Mutating a nanobody against a phosphopantetheinyl transferase

The surface we are looking at belongs to a 4'-phosphopantetheinyl transferase domain-containing protein from Umbelopsis. It spans helices, strands and loops, mixing hydrophobic patches with arginines and acidic side chains.

Target: MLLGIGVDIVHLPRIAKILTRRQNNCHLLCRRILSSKEQADFQARFPNAVKSNHTEADPNVVRFLATCWSIKEAMYKAMYPERKLTWKEVTVDRIAGGKPRAILAGQDKSIHTHISVSHDGDYAVAYAVIEKL

Starting nanobody: QVKLQESGGGLVQPGESLTLSCAVSVRNFSKYFAGWYRQAPGKQREMVASIISKSLILYLDSVKGRFTVSRDNTKNTVKLQMNSLKPEDTAIYYCNAGPLDPDDDEDYWGQGTQVTVSS

Predicted structure:
């Protein structure tokens, strides 16, 4: 049974601007939107990006955060209004071959999520399809 | 396989200019971010300049106004024009590129080209 579909579009310059507006913005954004697993993955991949003194926008960091942001927004829209997801209830990781997937917090094995993301120009788009088997 | 080849490094005097070039062997370069990092001895690698999109170009603060990054999607090249070079710009400069599409989460690096600004 289809529970919902969500789509979100992210403007990459907006993500970069959030990261560069003030010192520590990358660290603060990561703490706000990333789950504990995603924060560990981010720290392992970008150890310098979370240092308290300086965080510079970096294309790999922008790509990582824009991907997480767009997927979580799409997931939120797919479950709204029946369930109002928080940022940390969704964990984005990758399966074999590098494709992103979204893991929803909880123990309901009947809930399956399907994600697709694409980029063109300044924009990233994420689709989320959520079904109950 | 994606390959990056840098050229244009060398030894220069303070105040002089250099142009670095990088050839990127991909089918659709317009779908890639591309740019330049540098690493001086004993220091961590740092982003110097990168083109994510035509509306989003990033620069290290200490090089703004002196360095210009550009790309040619027809020739699959990314270039770094370095003007008013200073001894502190001495480093190995690396070309970096990666797909914007998140289905491929890898990025790729060149072998590096040495830039030395004598003091």
């Amino acid at each position: 049974m289809l529970l919902g579909i969500g789509v979100d579009i992210v403007h990459l310059p907006r993500i970069a601007k959030i990261l560069t507006r003030r010192q520590n913005n990358c660290h603060l954004l990561c703490r706000r939107i990333l789950s504990s697993k995603e924060q560990a993955d981010f720290q392992a991949r970008f150890p310098n990006a979370v240092k308290s003194n300086h965080t510079e926008a970096d294309p790999n960091v922008v790509r990582f955060l824009a991907t997480c942001w767009s997927i979580k927004e799409a997931m939120y829209k797919a479950m709204y209004p029946e369930r109002k997801l928080t940022w940390k209830e969704v964990t984005v990781d990758r399966i074999a071959g590098g494709k992103p997937r979204a893991i929803l917090a909880g123990q309901d094995k009947s809930i399956h999520t399907h994600i697709s993301v694409s980029h063109d120009g300044d924009y990233a788009v994420a689709y989320a399809v959520i079904e109950k088997l | 396989q994606v390959k990056l080849q840098e050229s244009g490094g060398g030894l220069v005097q303070p105040g002089e200019s250099l142009t670095l070039s990088c050839a990127v062997s991909v089918r659709n370069f317009s779908k890639y971010f591309a740019g330049w990092y540098r690493q001086a001895p004993g220091k961590q690698r740092e982003m110097v300049a990168s083109i994510i999109s035509k509306s989003l170009i990033l620069y290290l603060d200490s090089v703004k106004g002196r360095f210009t990054v550009s790309r040619d999607n027809t020739k699959n090249t990314v270039k770094l024009q370095m003007n008013s070079l200073k001894p502190e710009d001495t480093a190995i400069y690396y070309c970096n590129a990666g797909p914007l599409d998140p289905d491929d989460d890898e990025d790729y690096w060149g072998q590096g080209t040495q830039v030395t600004v004598s003091s």

Numbering runs sequentially along each chain, without an antibody scheme. The nanobody's CDR1 and CDR2 meet the target around P59, CDR2 also reaches D122, and CDR3 extends toward R63, R94 and H119. All structures and outcomes here come from a model, so they are plausible predictions that nobody has measured. Mutations always refer to the binder.

1. We begin in CDR2 with L58P, which is predicted to be helpful. Proline keeps leucine's contact with the target's A57, while the binder's K54 gains contacts with target G121 and D122 and its K31 bonds to the H119 backbone. Proline restricts the backbone and may settle this region. This becomes the running best.

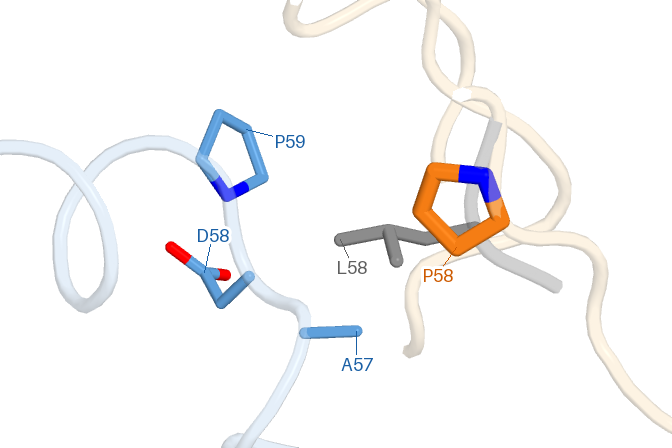
L58P beside target A57, D58 and P59, with the old side chain gray, the new one orange and target residues blue. Each close-up shows one of several predicted models, with close polar atoms joined by dashes; the text goes by what most predictions agree on, which may be fewer bonds.

2. I52M, also in CDR2, scores far below the running best. Isoleucine rests against the target's A57, P59 and V62; with methionine, the model cannot place the binder reliably. Both are hydrophobic, so shape or flexibility may matter in this setting.

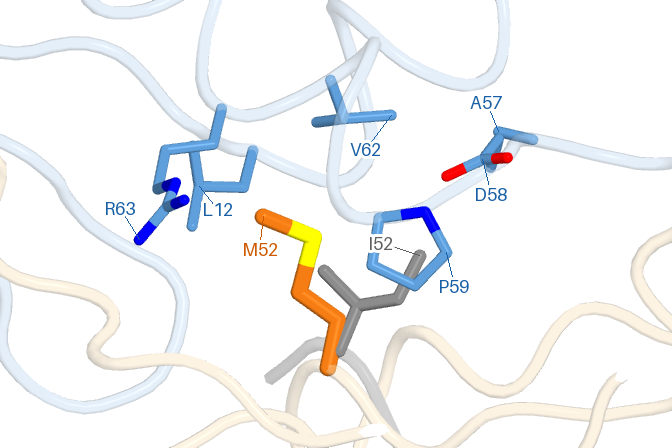
I52M near target A57, P59, V62 and R63.

3. L100Q, in CDR3, is expected to reduce affinity sharply. Leucine lies against the target's H119 and hydrogen-bonds to it through the backbone. Glutamine could keep that bond, yet no dependable complex emerges, suggesting that the nonpolar side chain matters.

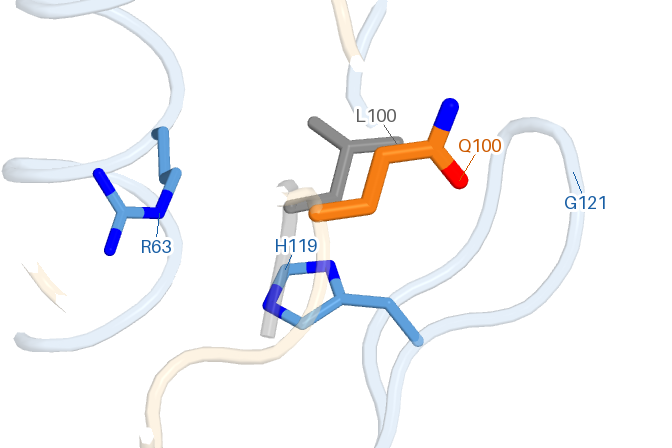
L100Q with target R63, H119 and G121.

4. Next come P58L and D103F, together strongly disfavored by the calculation. Binder D103 only grazes the target's G98, K99 and P100, and the candidate's placement is uncertain. P58L merely restores the starting leucine, which did dock, so suspicion falls on the bulky phenylalanine in CDR3.

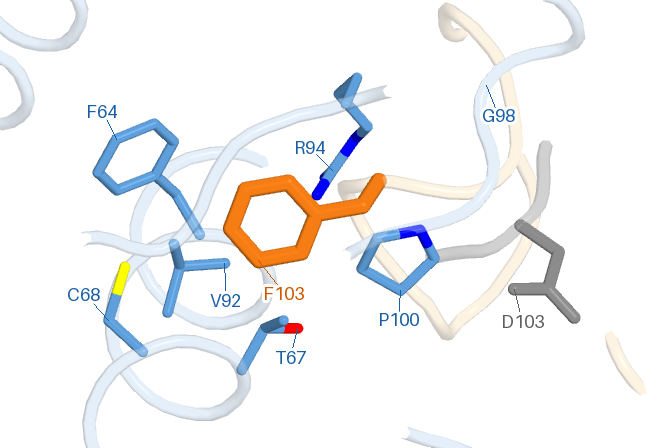
D103F laid onto the earlier design's pose, near target T67, R94, G98 and P100.

5. With F33I in CDR1 and S53Y in CDR2, predicted binding is greatly reduced. Binder F33 covers the target's P59 and R63, and S53 hydrogen-bonds to its D122. The model finds no convincing arrangement; the lost ring, the enlarged serine site or both could be responsible.

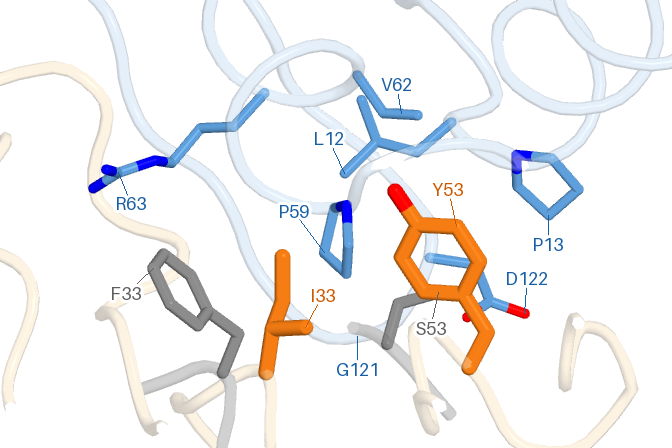
F33I and S53Y with target P59, R63, G121 and D122.

6. P99W is predicted to be very harmful. This CDR3 proline hydrogen-bonds through its backbone to the target's R63. Tryptophan leaves the docking unresolved, perhaps because it is too large or no longer holds the loop's shape.

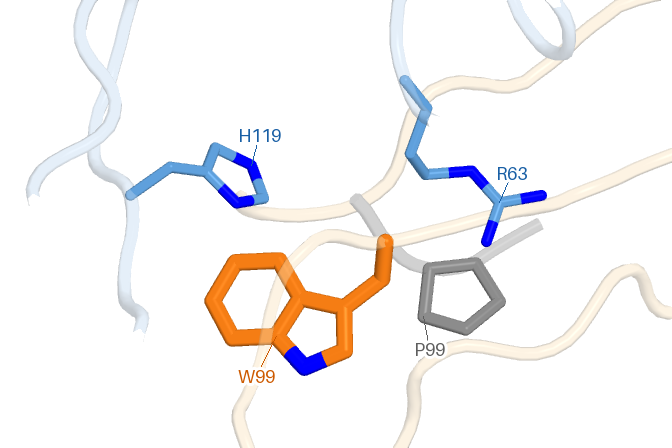
P99W with target R63 and H119.

7. D101P, further along CDR3, scores far below the running best. The aspartate hydrogen-bonds to the target's H119, including its backbone. Proline has neither a carboxylate nor a backbone NH, which may explain why no reliable complex forms.

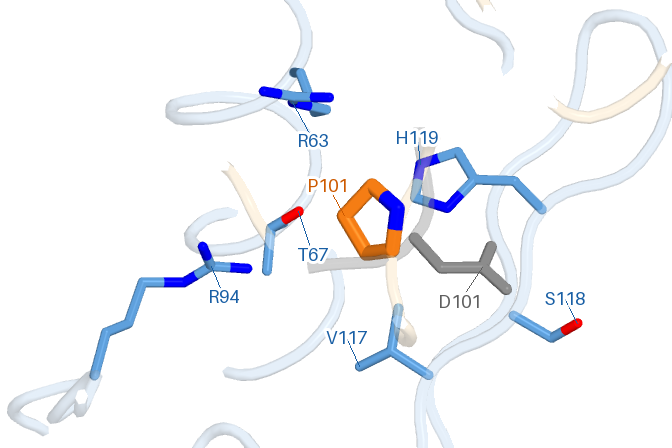
D101P near target V117, S118 and H119.

8. The calculation heavily disfavors G98L in CDR3, giving no trustworthy placement. The glycine makes only slight contact with the target's R63, so its value may lie in its small size or the backbone angles it allows.

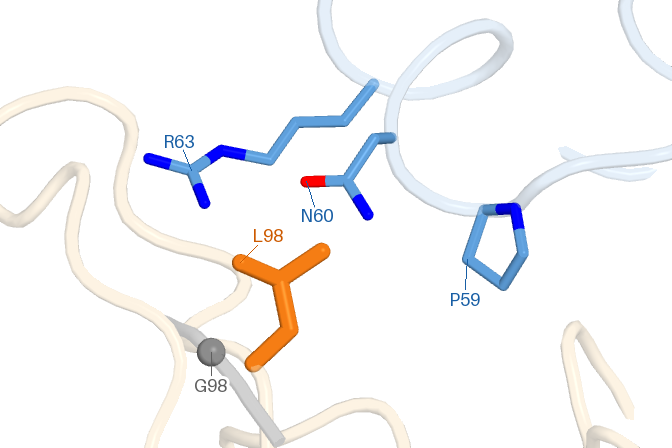
G98L with target P59, N60 and R63.

9. E106G, in CDR3, leaves predicted binding essentially unchanged. Glycine preserves the backbone hydrogen bond to the target's R63, so the glutamate side chain appears dispensable. Other contacts come and go, and we keep the running best.

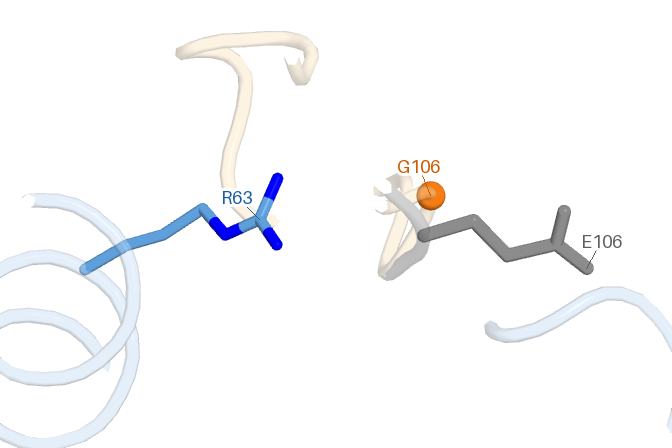
E106G beside target R63.

10. Back in CDR2, S55G is expected to weaken affinity greatly. Serine bonds to the target's D122 through both side chain and backbone. Glycine removes the hydroxyl and adds flexibility, either of which could explain the loss of a well-defined complex.

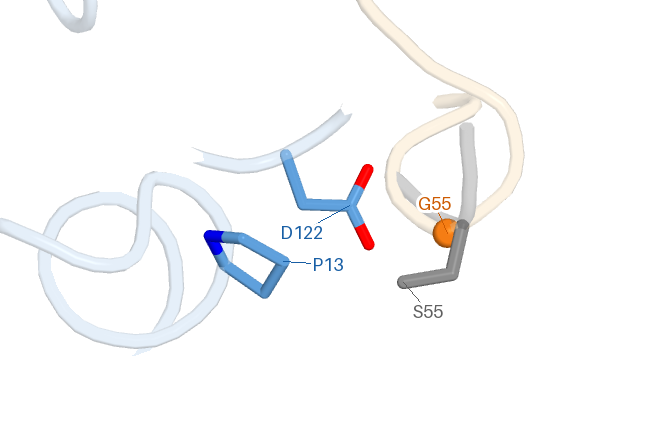
S55G with target P13 and D122.

11. Pairing I52L with D103F is predicted to be very harmful. These mutations alter the binder's contacts with the target's A57, P59 and V62 and its light touch on target G98 to P100. Docking is again uncertain, and since D103F is already suspect, we cannot judge the leucine separately.

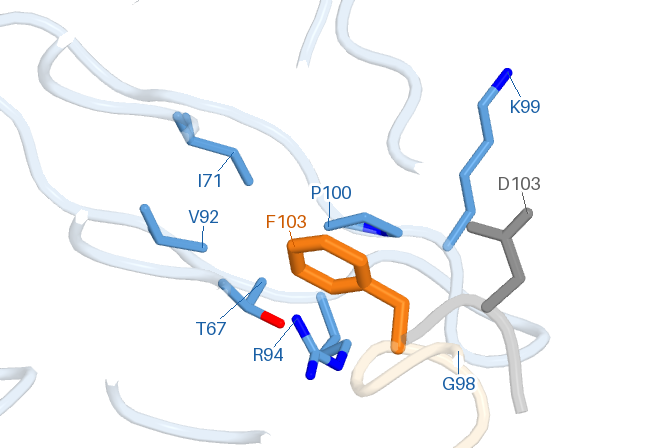
D103F laid onto the earlier design's pose, near target T67, R94, K99 and P100.

12. D107S, late in CDR3, scores far above the running best. Serine keeps the hydrogen bond to the target's N60, binder N96 gains one to the same residue, and framework Y37 now leans on target D58. A small, neutral side chain may fit better here, with the acidic D58 nearby. We carry D107S forward alongside L58P.

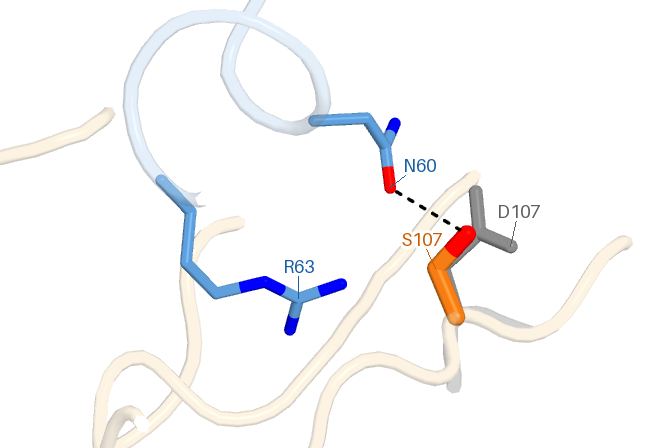
D107S with target N60 and R63.

13. P58T with S107Y sharply reduces predicted binding. Threonine bonds to the target's E56 and tyrosine still reaches its N60, but the binder shifts: its F33 leaves target P59 and N60, and its Y37 loses the hydrogen bond to D58. New bonds from CDR1 apparently do not compensate, and neither mutation can be blamed alone.

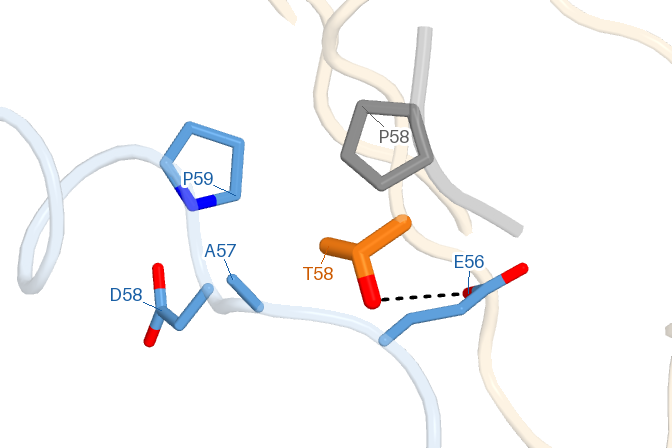
P58T with target E56, A57, D58 and P59.

14. F33I with S50I is strongly disfavored by the calculation. Both original residues touch the target's P59, and binder F33 also contacts N60 and R63. Branched replacements may fit this patch poorly, as the model settles on no clear complex. F33I has lost in both its pairings, but is never tested alone.

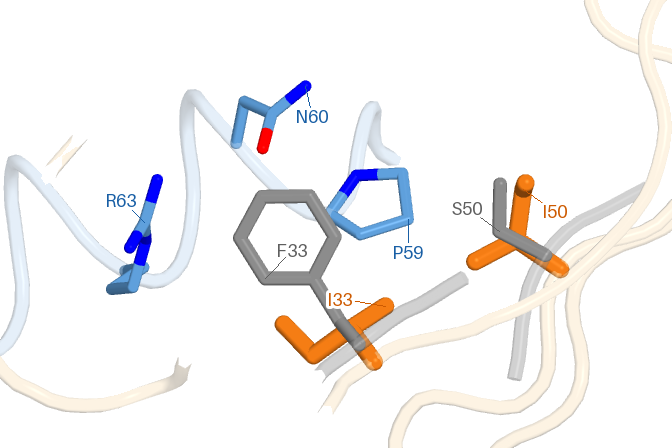
F33I and S50I with target P59, N60 and R63.

15. Combining I52M and E106G is expected to enhance affinity. Here isoleucine touches only the target's P59, whereas methionine also reaches V62 and R63. Glycine keeps its backbone bond to R63, and binder M47 gains contact with target D58. I52M alone was disfavored earlier, so its effect seems to depend on context, perhaps S107, G106 or both. Both mutations join the running best.

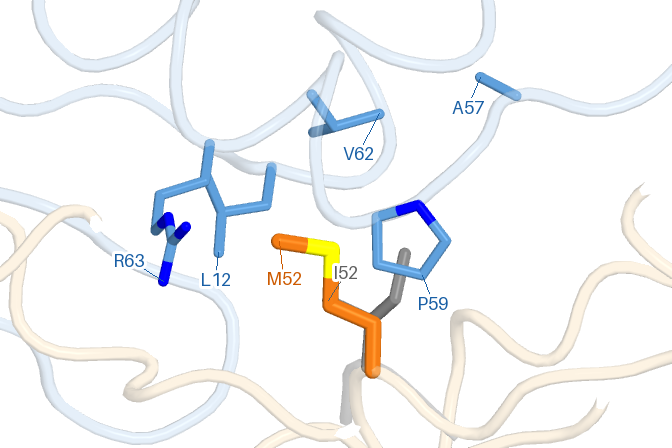
I52M near target L12, P59, V62 and R63.

16. M52I with S55T is predicted to be harmless, though no improvement. Isoleucine gives up the target's V62 and R63, while threonine keeps a hydrogen bond to its D122. Methionine's extra reach therefore seems not to be essential, unless threonine offsets its loss. The running best stays.

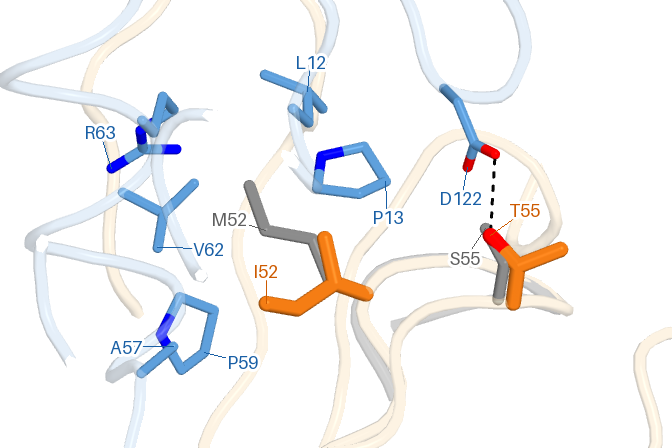
M52I and S55T with target P59, V62, R63 and D122.

The best design overall is candidate 15, which carries I52M, L58P, E106G and D107S and scores far above the start, with a confidently modelled interface.

Final nanobody: QVKLQESGGGLVQPGESLTLSCAVSVRNFSKYFAGWYRQAPGKQREMVASIMSKSLIPYLDSVKGRFTVSRDNTKNTVKLQMNSLKPEDTAIYYCNAGPLDPDDDGSYWGQGTQVTVSS

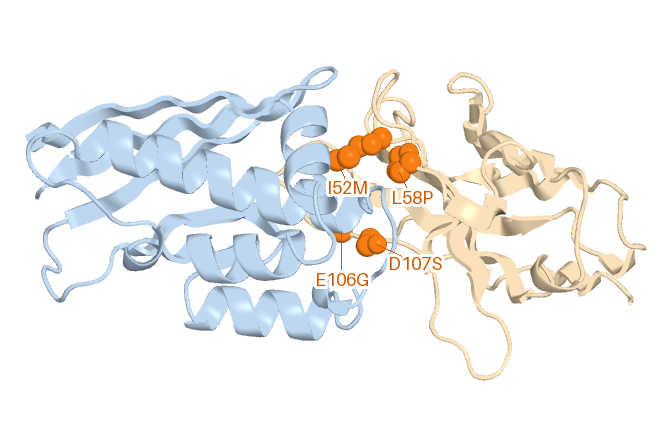
The whole final complex, with the target pale blue, the binder pale orange and side chains that differ from the start as orange spheres.

So what does this target want? The predictions favor hydrophobic cover over its P59, supplied by binder F33 and by methionine or isoleucine at 52, depending on context, with proline at 58 nearby. At the target's D122, they favor small hydroxyl side chains: serine at binder position 53, and serine or threonine at 55. At its N60, they favor the small, neutral S107 over aspartate.

In CDR3, the predictions favor keeping G98, P99, the nonpolar L100 against target H119, and D101. The target's R63 is held largely by backbone hydrogen bonds, so binder position 106 needs no side chain. Binder D105 forms salt bridges with target R45 and R94, though it is never varied. The changes to avoid are bulk at binder positions 98, 99 and probably 103, glutamine at 100, proline at 101 and glycine at 55. Replacing F33 looks risky too, on the evidence of paired mutations only.